Client: The target is a DUF4468 domain-containing protein from Bacteroidota: MNKLTLTVLGLCMTLFTFGQGKNQKKWDRVMSEMTKANQGDSISARSKAILEWSDFKMQPESGKDLHVYPELTFGVFTKKVNVWTGTITVESYGGIRRDLSWVKPEYKSQQLLDYLQLKYNISHYFAKKSEKEINSGKINAGNVNKINAIIEKHLDARDKALNEFDTESNFGNNAEALNTWKEKLSSNEI

The starting minibinder is: MRRRLREMEEQLEKYKKMLEKVIDEIISDVGGDEEVKEELRKHYEEIAEVILKLWLILWRYFNRN

Structure prediction before any mutation:
Amino acid sequence: MNKLTLTVLGLCMTLFTFGQGKNQKKWDRVMSEMTKANQGDSISARSKAILEWSDFKMQPESGKDLHVYPELTFGVFTKKVNVWTGTITVESYGGIRRDLSWVKPEYKSQQLLDYLQLKYNISHYFAKKSEKEINSGKINAGNVNKINAIIEKHLDARDKALNEFDTESNFGNNAEALNTWKEKLSSNEI
Amino acid sequence: MRRRLREMEEQLEKYKKMLEKVIDEIISDVGGDEEVKEELRKHYEEIAEVILKLWLILWRYFNRN
């Protein structure tokens, strides 16, 4: 292959890449709208580090014994699919649905909020691990089984950690356990 | 769960139509004969299928309760 042929191929690839850039932007716009629809009225530590009682918007149901209900969320959302390689890039989501989370006002306390903050951070921690593993794996977007397996693995690990946390902290009533878990989470020992 | 499933079905149909519209826009911008346009349309339809499948999987995780 001579220099002229290589130059023409290089120019064609440049023009194709430019055209793919415009098409990629059209797809990205739709994917952004689809991602926003999946999120609903949700937040995660990626966008809001500290929970406030105003993030618990749902009216508590009367007759239930629970004092608080955090609707935890978990997953990743597609950030892009490379049109050349088919490789997926995702962004993690682990937090709460504000419109589905509630607290009975008479039980609001800083200790209860600290408990919820830890559940929120635990959910975020494992969602971030899912993101890191998927994005480092150079995974083709069509390999749905592999993507799903990674998500399920870290979701199971999150659920195990949340269960251990609830057990050890007696659902937030053990302040010493809350401090222990704060340390464990900050040191990645969960 | 029945309410969330109906909302999911409505959103899925909406995004399917939006992706079809983007494909139409892409194909309308391309020169060439109808055979070339048909092959390109099939390519983008395959990408759209992958995007919709991924959206549904992610929706399930978001709406598990």
């Amino acid at each position: 292959m001579n220099k002229l042929t290589l130059t023409v191929l290089g120019l064609c690839m440049t023009l194709f890449t430019f055209g793919q850039g415009k098409n990629q932007k059209k797809w990205d716009r739709v994917m952004s709208e689809m991602t926003k629809a999946n999120q609903g009225d949700s937040i995660s530590a990626r966008s809001k580090a500290i929970l406030e009682w105003s993030d618990f918007k749902m009216q508590p149901e009367s007759g239930k014994d629970l004092h608080v209900y955090p609707e935890l969320t978990f997953g990743v959302f597609t950030k892009k699919v490379n049109v050349w390689t088919g490789t997926i890039t995702v962004e993690s989501y682990g937090g709460i649905r504000r419109d589905l989370s509630w607290v009975k006002p008479e039980y609001k306390s800083q200790q209860l909020l600290d408990y919820l903050q830890l559940k929120y951070n635990i959910s975020h921690y494992f969602a971030k691990k899912s993101e890191k593993e998927i994005n480092s794996g150079k995974i083709n977007a069509g390999n749905v089984n592999k993507i799903n397996a990674i998500i399920e693995k870290h979701l199971d690990a999150r659920d195990k950690a949340l269960n251990e946390f609830d057990t050890e902290s007696n659902f937030g009533n053990n302040a010493e356990a809350l401090n222990t878990w704060k340390e464990k989470l900050s040191s990645n020992e969960i | 769960m029945r309410r969330r499933l109906r909302e999911m079905e409505e959103q899925l149909e909406k995004y399917k139509k939006m992706l079809e519209k983007v494909i139409d826009e892409i194909i309308s911008d391309v020169g060439g004969d109808e055979e070339v346009k048909e092959e390109l349309r099939k390519h983008y339809e395959e990408i759209a299928e992958v995007i919709l499948k991924l959206w549904l999987i992610l929706w399930r995780y978001f709406n598990r309760n």

Consultant: Every structure and outcome here is predicted by computation, and none is measured.

Client: Round one mutates the binder with p.Gln11His in helix 1 and p.Ala48Ser in helix 2. The old residues only graze target Ala37 and Trp27, respectively. What happens?

Consultant: Predicted binding is weaker than for the starting design, which remains the incumbent. The variant has no reliable placement on the target, and such faint original contacts explain little.

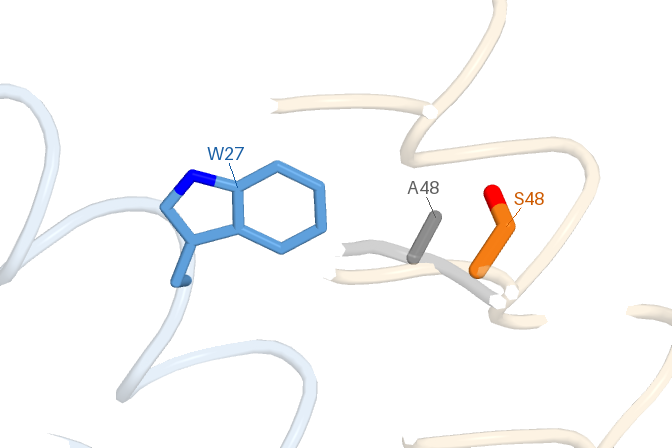
The p.Ala48Ser mutation near target Trp27, overlaid on the earlier pose, with the old side chain gray, the new one orange and target residues blue. In every panel, a dashed line is a polar contact in that particular model; the text goes by what most predictions agree on, which may be fewer bonds.

Client: Next come p.Arg4His, p.Glu25Tyr and p.Asp29Trp, all in helix 1. Glu25 brushes target Lys26, while the other two have no stable contact.

Consultant: This variant ranks lower, and its position is uncertain. Replacing two acids with aromatics may suit this lysine-rich stretch of the target poorly.

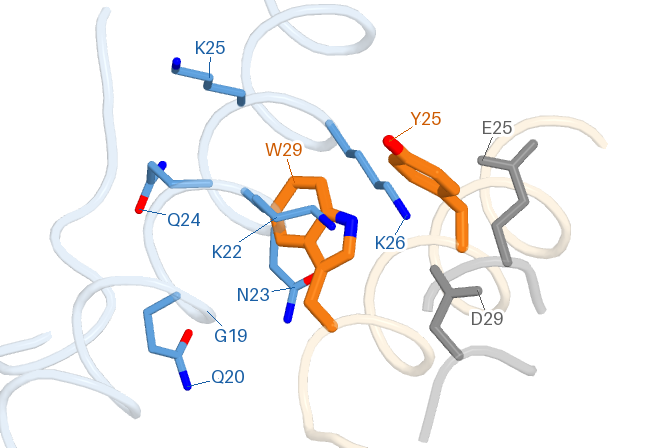
The p.Asp29Trp and p.Glu25Tyr mutations overlaid on the earlier pose, near target Lys22, Asn23 and Lys26.

Client: What about p.Ile26Asn with p.Trp55Leu? Ile26, in helix 1, rests against target Asn23. Trp55, in helix 2, lies against target Met34 and Asn38, hydrogen bonding to Asn38 and the Met34 backbone.

Consultant: Predicted affinity falls, with no dependable binding mode. Leucine lacks tryptophan's broad ring and its NH donor, a plausible cost, though the two mutations cannot be separated.

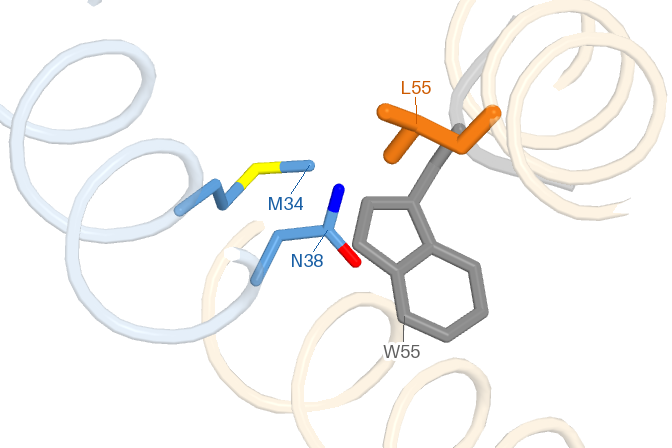
The p.Trp55Leu mutation with target Met34 and Asn38.

Client: Round four combines p.Tyr44Leu, p.Ala48Tyr and p.Trp55Phe in helix 2. Tyr44 leans on target Trp27, Ala48 just reaches it, and Trp55 holds target Met34 and Asn38.

Consultant: The combination is predicted to be deleterious, and the complex is poorly defined. Phenylalanine is aromatic but has no side-chain donor, so a ring alone may not suffice at 55. The changes beside target Trp27 could matter as much.

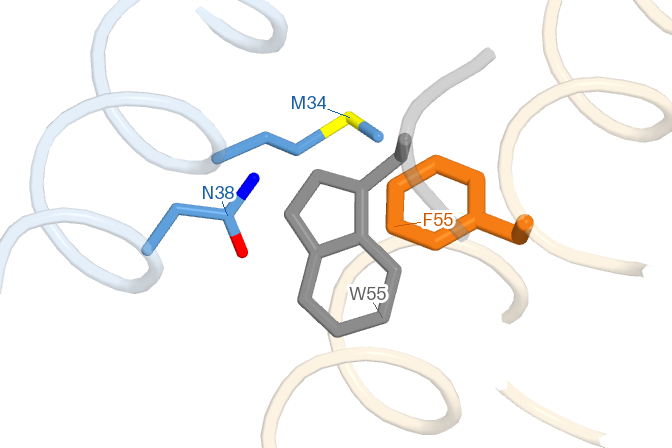
The p.Trp55Phe mutation overlaid on the earlier pose, with target Met34 and Asn38.

Client: And p.Ile26Leu with p.Ala48Met, where the old residues meet target Asn23 and skim target Trp27, respectively?

Consultant: The pair is predicted to bind more weakly, without a clear docking position. Leucine loses isoleucine's branch near the backbone and methionine needs more room than alanine, so shape may be the issue.

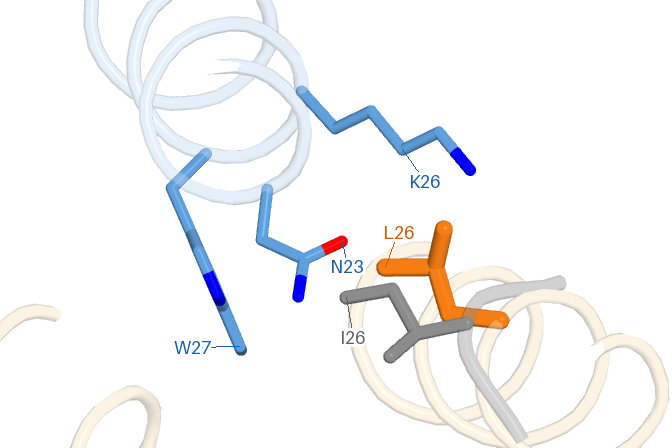
The p.Ile26Leu mutation overlaid on the earlier pose, with target Asn23, Lys26 and Trp27.

Client: Round six has p.Met18Asn in helix 1 and p.Leu54Phe in helix 2. Met18 sits against target Val30, and Leu54 against target Ala141 and Ile147.

Consultant: It ranks lower, and no trustworthy arrangement emerges. Asparagine is a short, polar partner for valine, while phenylalanine may crowd the leucine's site.

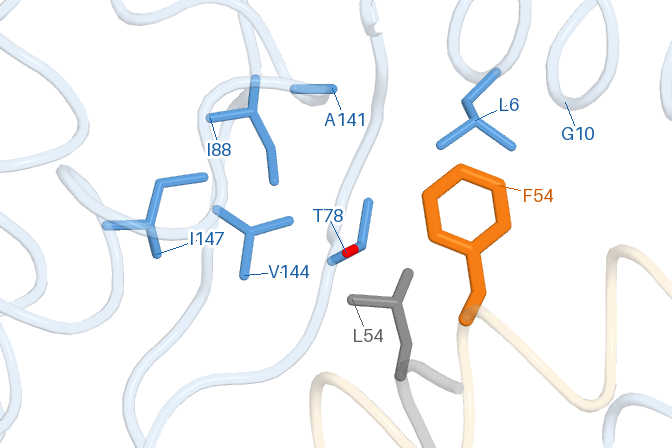
The p.Leu54Phe mutation with target residues including Ala141, Val144 and Ile147.

Client: How do p.Leu19Tyr and p.Tyr44Arg fare? Leu19, in helix 1, touches target Trp27 and Val30, and Tyr44 meets the same tryptophan from helix 2.

Consultant: Predicted affinity drops, and the binder's placement is unresolved. Adding bulk on one side of target Trp27 and charge on another may disturb its nonpolar surroundings.

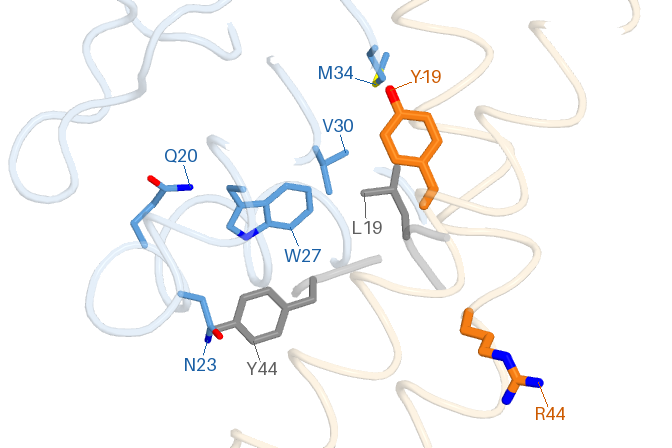
The p.Leu19Tyr and p.Tyr44Arg mutations with target residues including Trp27, Val30 and Met34.

Client: Now take p.Arg4Phe and p.Gln11Ala in helix 1, plus p.Asn63Gln in helix 2. Only Gln11 has even a slight contact, with target Ala37.

Consultant: Predicted binding is weaker, with no convincing complex. The contacts do not explain this result.

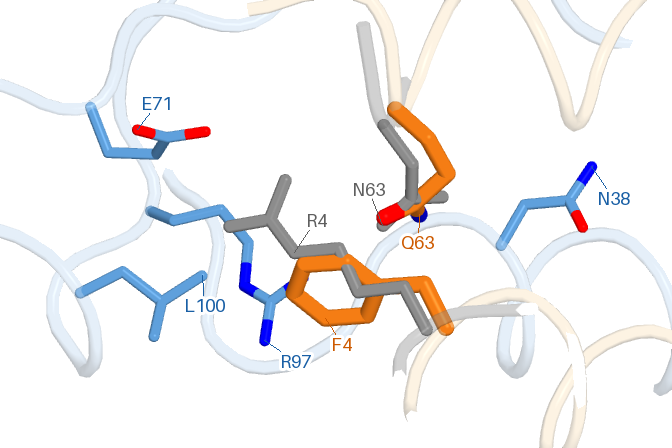
The p.Arg4Phe and p.Asn63Gln mutations with target Asn38, Glu71, Arg97 and Leu100.

Client: Round nine brings p.Tyr15Arg, p.Ala48Leu and p.Leu54Phe. Tyr15, in helix 1, covers target Glu33, Met34 and Ala37 and hydrogen bonds to the Glu33 backbone. Ala48 grazes target Trp27, and Leu54 contacts target Ala141 and Ile147.

Consultant: These are jointly predicted to be deleterious, and the fit is uncertain. Arginine probably covers that patch less well than an aromatic ring, although both other positions also gain bulk.

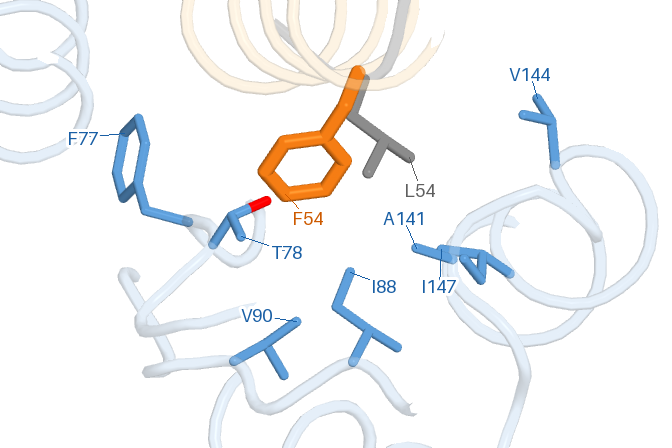
The p.Leu54Phe mutation overlaid on the earlier pose, with target residues including Ile88, Ala141 and Ile147.

Client: What of p.Met18Glu and p.Leu54Ala, at the residues touching target Val30 and the target's Ala141 and Ile147?

Consultant: The variant ranks lower and lacks a settled position. Glutamate puts charge beside a valine, and alanine may leave a gap. Both larger and smaller residues at 54 now appear in lower-ranked variants, which hints at a size preference without isolating it.

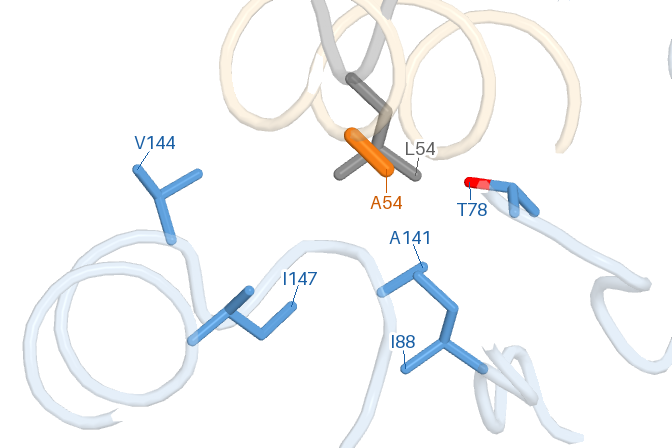
The p.Leu54Ala mutation with target residues including Ala141, Val144 and Ile147.

Client: Round eleven pairs p.Glu25Lys with p.Tyr61Phe. Glu25 lightly touches target Lys26. Tyr61, in helix 2, lies along target Ile151, Glu152 and Leu155 and hydrogen bonds to target Asn148 and Glu152.

Consultant: It is predicted to bind more weakly, with no reliable geometry. Phenylalanine removes the hydrogen-bonding hydroxyl, and the new lysine could repel target Lys26. Either might be responsible.

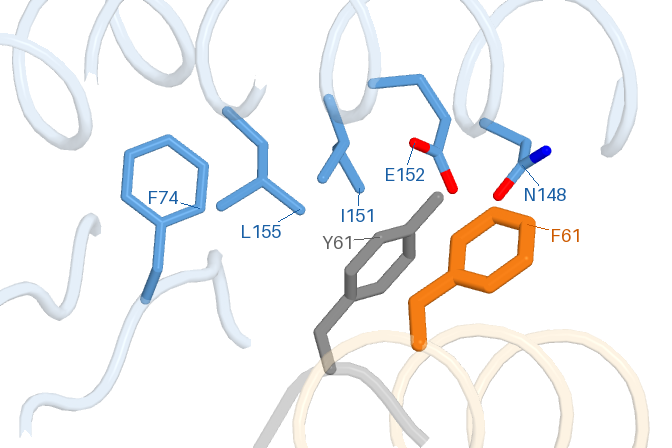
The p.Tyr61Phe mutation overlaid on the earlier pose, with target residues including Asn148, Ile151 and Glu152.

Client: Then there are p.Tyr15Ile, p.Phe62Glu and p.Arg64Ile. Tyr15 spans target Glu33, Met34 and Ala37. Phe62, late in helix 2, meets target Asn38, Gln39, Thr73 and Tyr93, and Arg64, in the tail, touches target Leu155.

Consultant: Predicted affinity falls, so the starting design is still the incumbent. With the complex ill defined, I can only infer that losing the ring at 15 or burying a charge at 62 is costly.

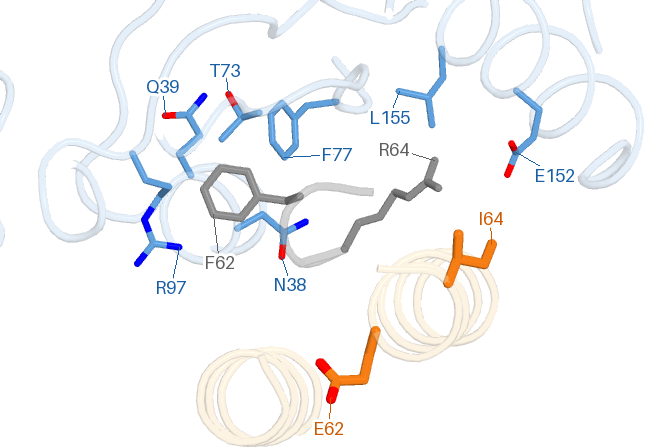
The p.Phe62Glu and p.Arg64Ile mutations overlaid on the earlier pose, with target residues including Gln39, Thr73 and Leu155.

Client: Round thirteen tries p.Tyr15Phe and p.Phe62Met. Again, Tyr15 has its contacts from target Glu33 to Ala37, backbone hydrogen bond included, and Phe62 has target Asn38, Gln39, Thr73 and Tyr93.

Consultant: Predicted binding is much stronger, and both mutations enter the new incumbent. Phe15 keeps the same neighbors without the hydrogen bond, suggesting that the ring matters more than the hydroxyl. Met62 contacts target Gln39 and Thr73, where a flexible, uncharged chain may fit more easily. The backbone of binder Ile26 also gains a hydrogen bond to target Gln20. Neither mutation can be credited alone.

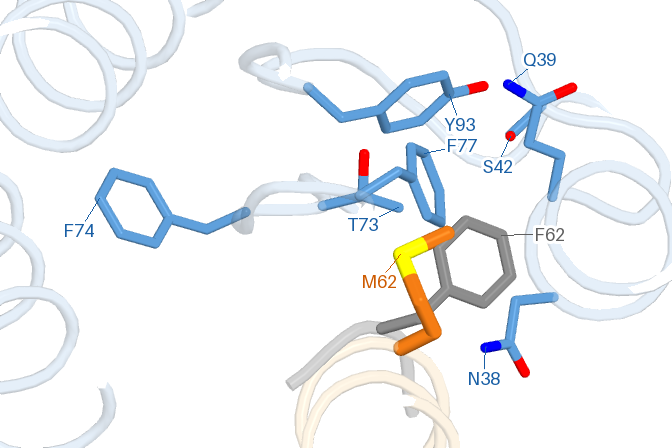
The p.Phe62Met mutation with target residues including Asn38, Gln39, Thr73 and Tyr93.

Client: On that background come p.Lys16Arg, p.Ile26Thr and p.Val30Gln. Lys16, in helix 1, has no lasting contact. Ile26 touches target Gln20 and Asn23, with its backbone bonded to Gln20. The binder's Val30, in the loop, grazes target Gln20.

Consultant: This ranks far lower than the incumbent, with no credible placement. Two mutations add polarity near target Gln20, but the contacts do not reveal what causes so large a drop.

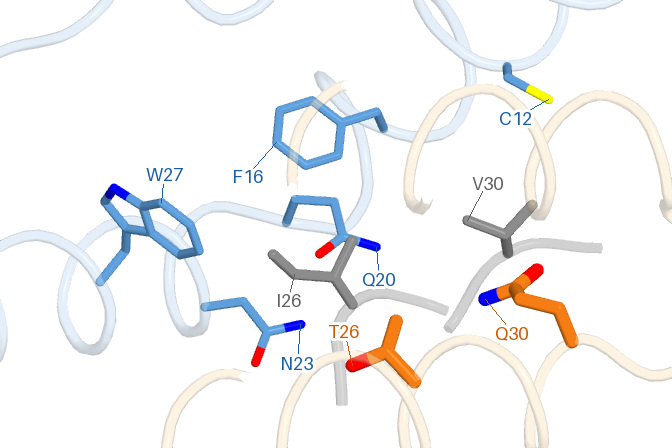
The p.Ile26Thr and p.Val30Gln mutations overlaid on the earlier pose, with target residues including Gln20, Asn23 and Trp27.

Client: Round fifteen combines p.Ile26Thr with p.Glu39Lys and p.Leu58Gly, both in helix 2. Ile26 still engages target Gln20 and Asn23, Glu39 has no regular partner, and Leu58 rests on target Val76 and Phe77.

Consultant: The variant is predicted to bind more tightly and becomes the incumbent, with all three mutations. Thr26 gives up target Gln20, keeps Asn23 and hydrogen bonds to Trp27. Lys39 stays clear of the target, and Gly58 only skims target Asn38 and Val76.

Elsewhere, binder Met18 gains target Glu33, Ile47 gains target Ile88, and Tyr44 replaces His43 in bonding to the target's Val83 backbone. Binder Leu19 and Ile51 lose target Trp27. Removing leucine's bulk may let the helices settle differently. Threonine's hydroxyl may help, but the previous round also includes it, so any benefit seems to depend on context.

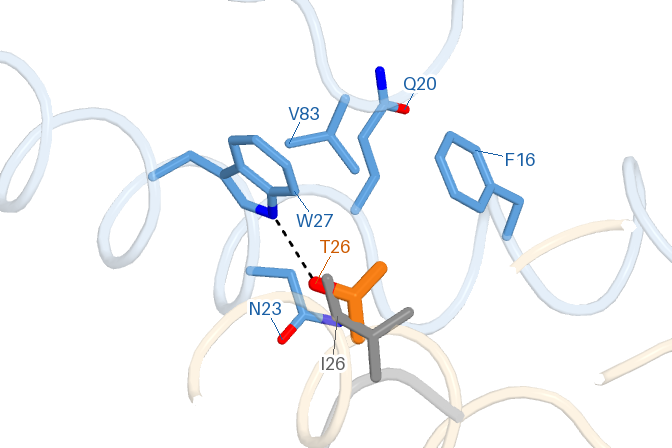
The p.Ile26Thr mutation with target residues including Gln20, Asn23 and Trp27.

Client: What about p.Val30Gln with p.Val50Ala? The binder's Val30 now has no consistent contact, while Val50, in helix 2, sits against target Ile88, Asn140 and Ala141.

Consultant: The pair is predicted to be neutral, so the incumbent stays. Gln30 brushes target Gln20 and Asn23, and Ala50 retains only target Ala141. Binder Leu19 and Ile47 pick up target Trp27, His43 takes back the Val83 bond, and Ile47 and Met62 lose target Ile88 and Gly75, respectively. Gains and losses may cancel.

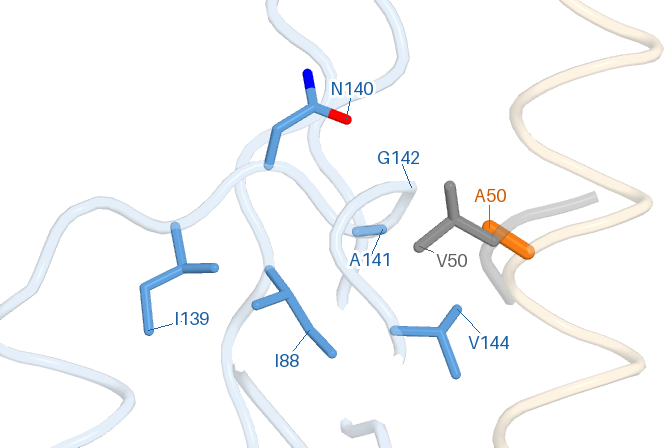
The p.Val50Ala mutation with target residues including Ile88, Asn140 and Ala141.

Client: Which design is best overall?

Consultant: The round fifteen design, carrying p.Tyr15Phe, p.Ile26Thr, p.Glu39Lys, p.Leu58Gly and p.Phe62Met. It ranks far higher than the start, with a confidently predicted interface: MRRRLREMEEQLEKFKKMLEKVIDETISDVGGDEEVKEKLRKHYEEIAEVILKLWLIGWRYMNRN

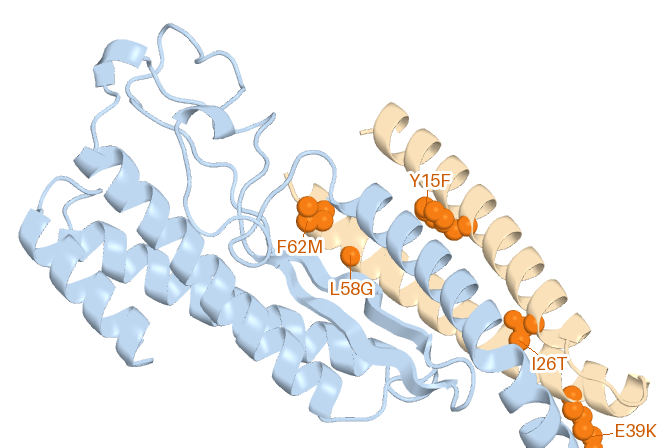
The final complex, with the target pale blue, the binder pale orange and side chains that differ from the start as orange spheres.

Client: So what does this target want from a binder?

Consultant: In helix 1, the predictions favor nonpolar side chains along the target's helix: Phe15 on Glu33, Met34 and Ala37, Met18 and Leu19 on Val30, and Val22 and Ile23 on Trp27. Polar residues follow, with binder Glu25 forming a salt bridge to target Lys26, and Thr26 and Asp29 hydrogen bonding to target Trp27 and Asn23, respectively.

In helix 2, they favor aromatics that can also hydrogen bond: Tyr44 at target Trp27 and Val83, Trp55 at target Met34 and Asn38, and Tyr61 at target Glu152. Aliphatic Ile47, Ile51 and Leu54 cover the target's Val81, Ile88, Val90 and Val144. Position 58 tolerates glycine, and flexible Met62 fits by target Gln39 and Thr73.

They disfavor variants that put charge at binder positions 15, 18, 44 or 62, remove the acid at 25, enlarge Ala48, resize Leu54, or strip the donors from Trp55 or Tyr61. Every round changes several residues together, so each of these preferences is an inference.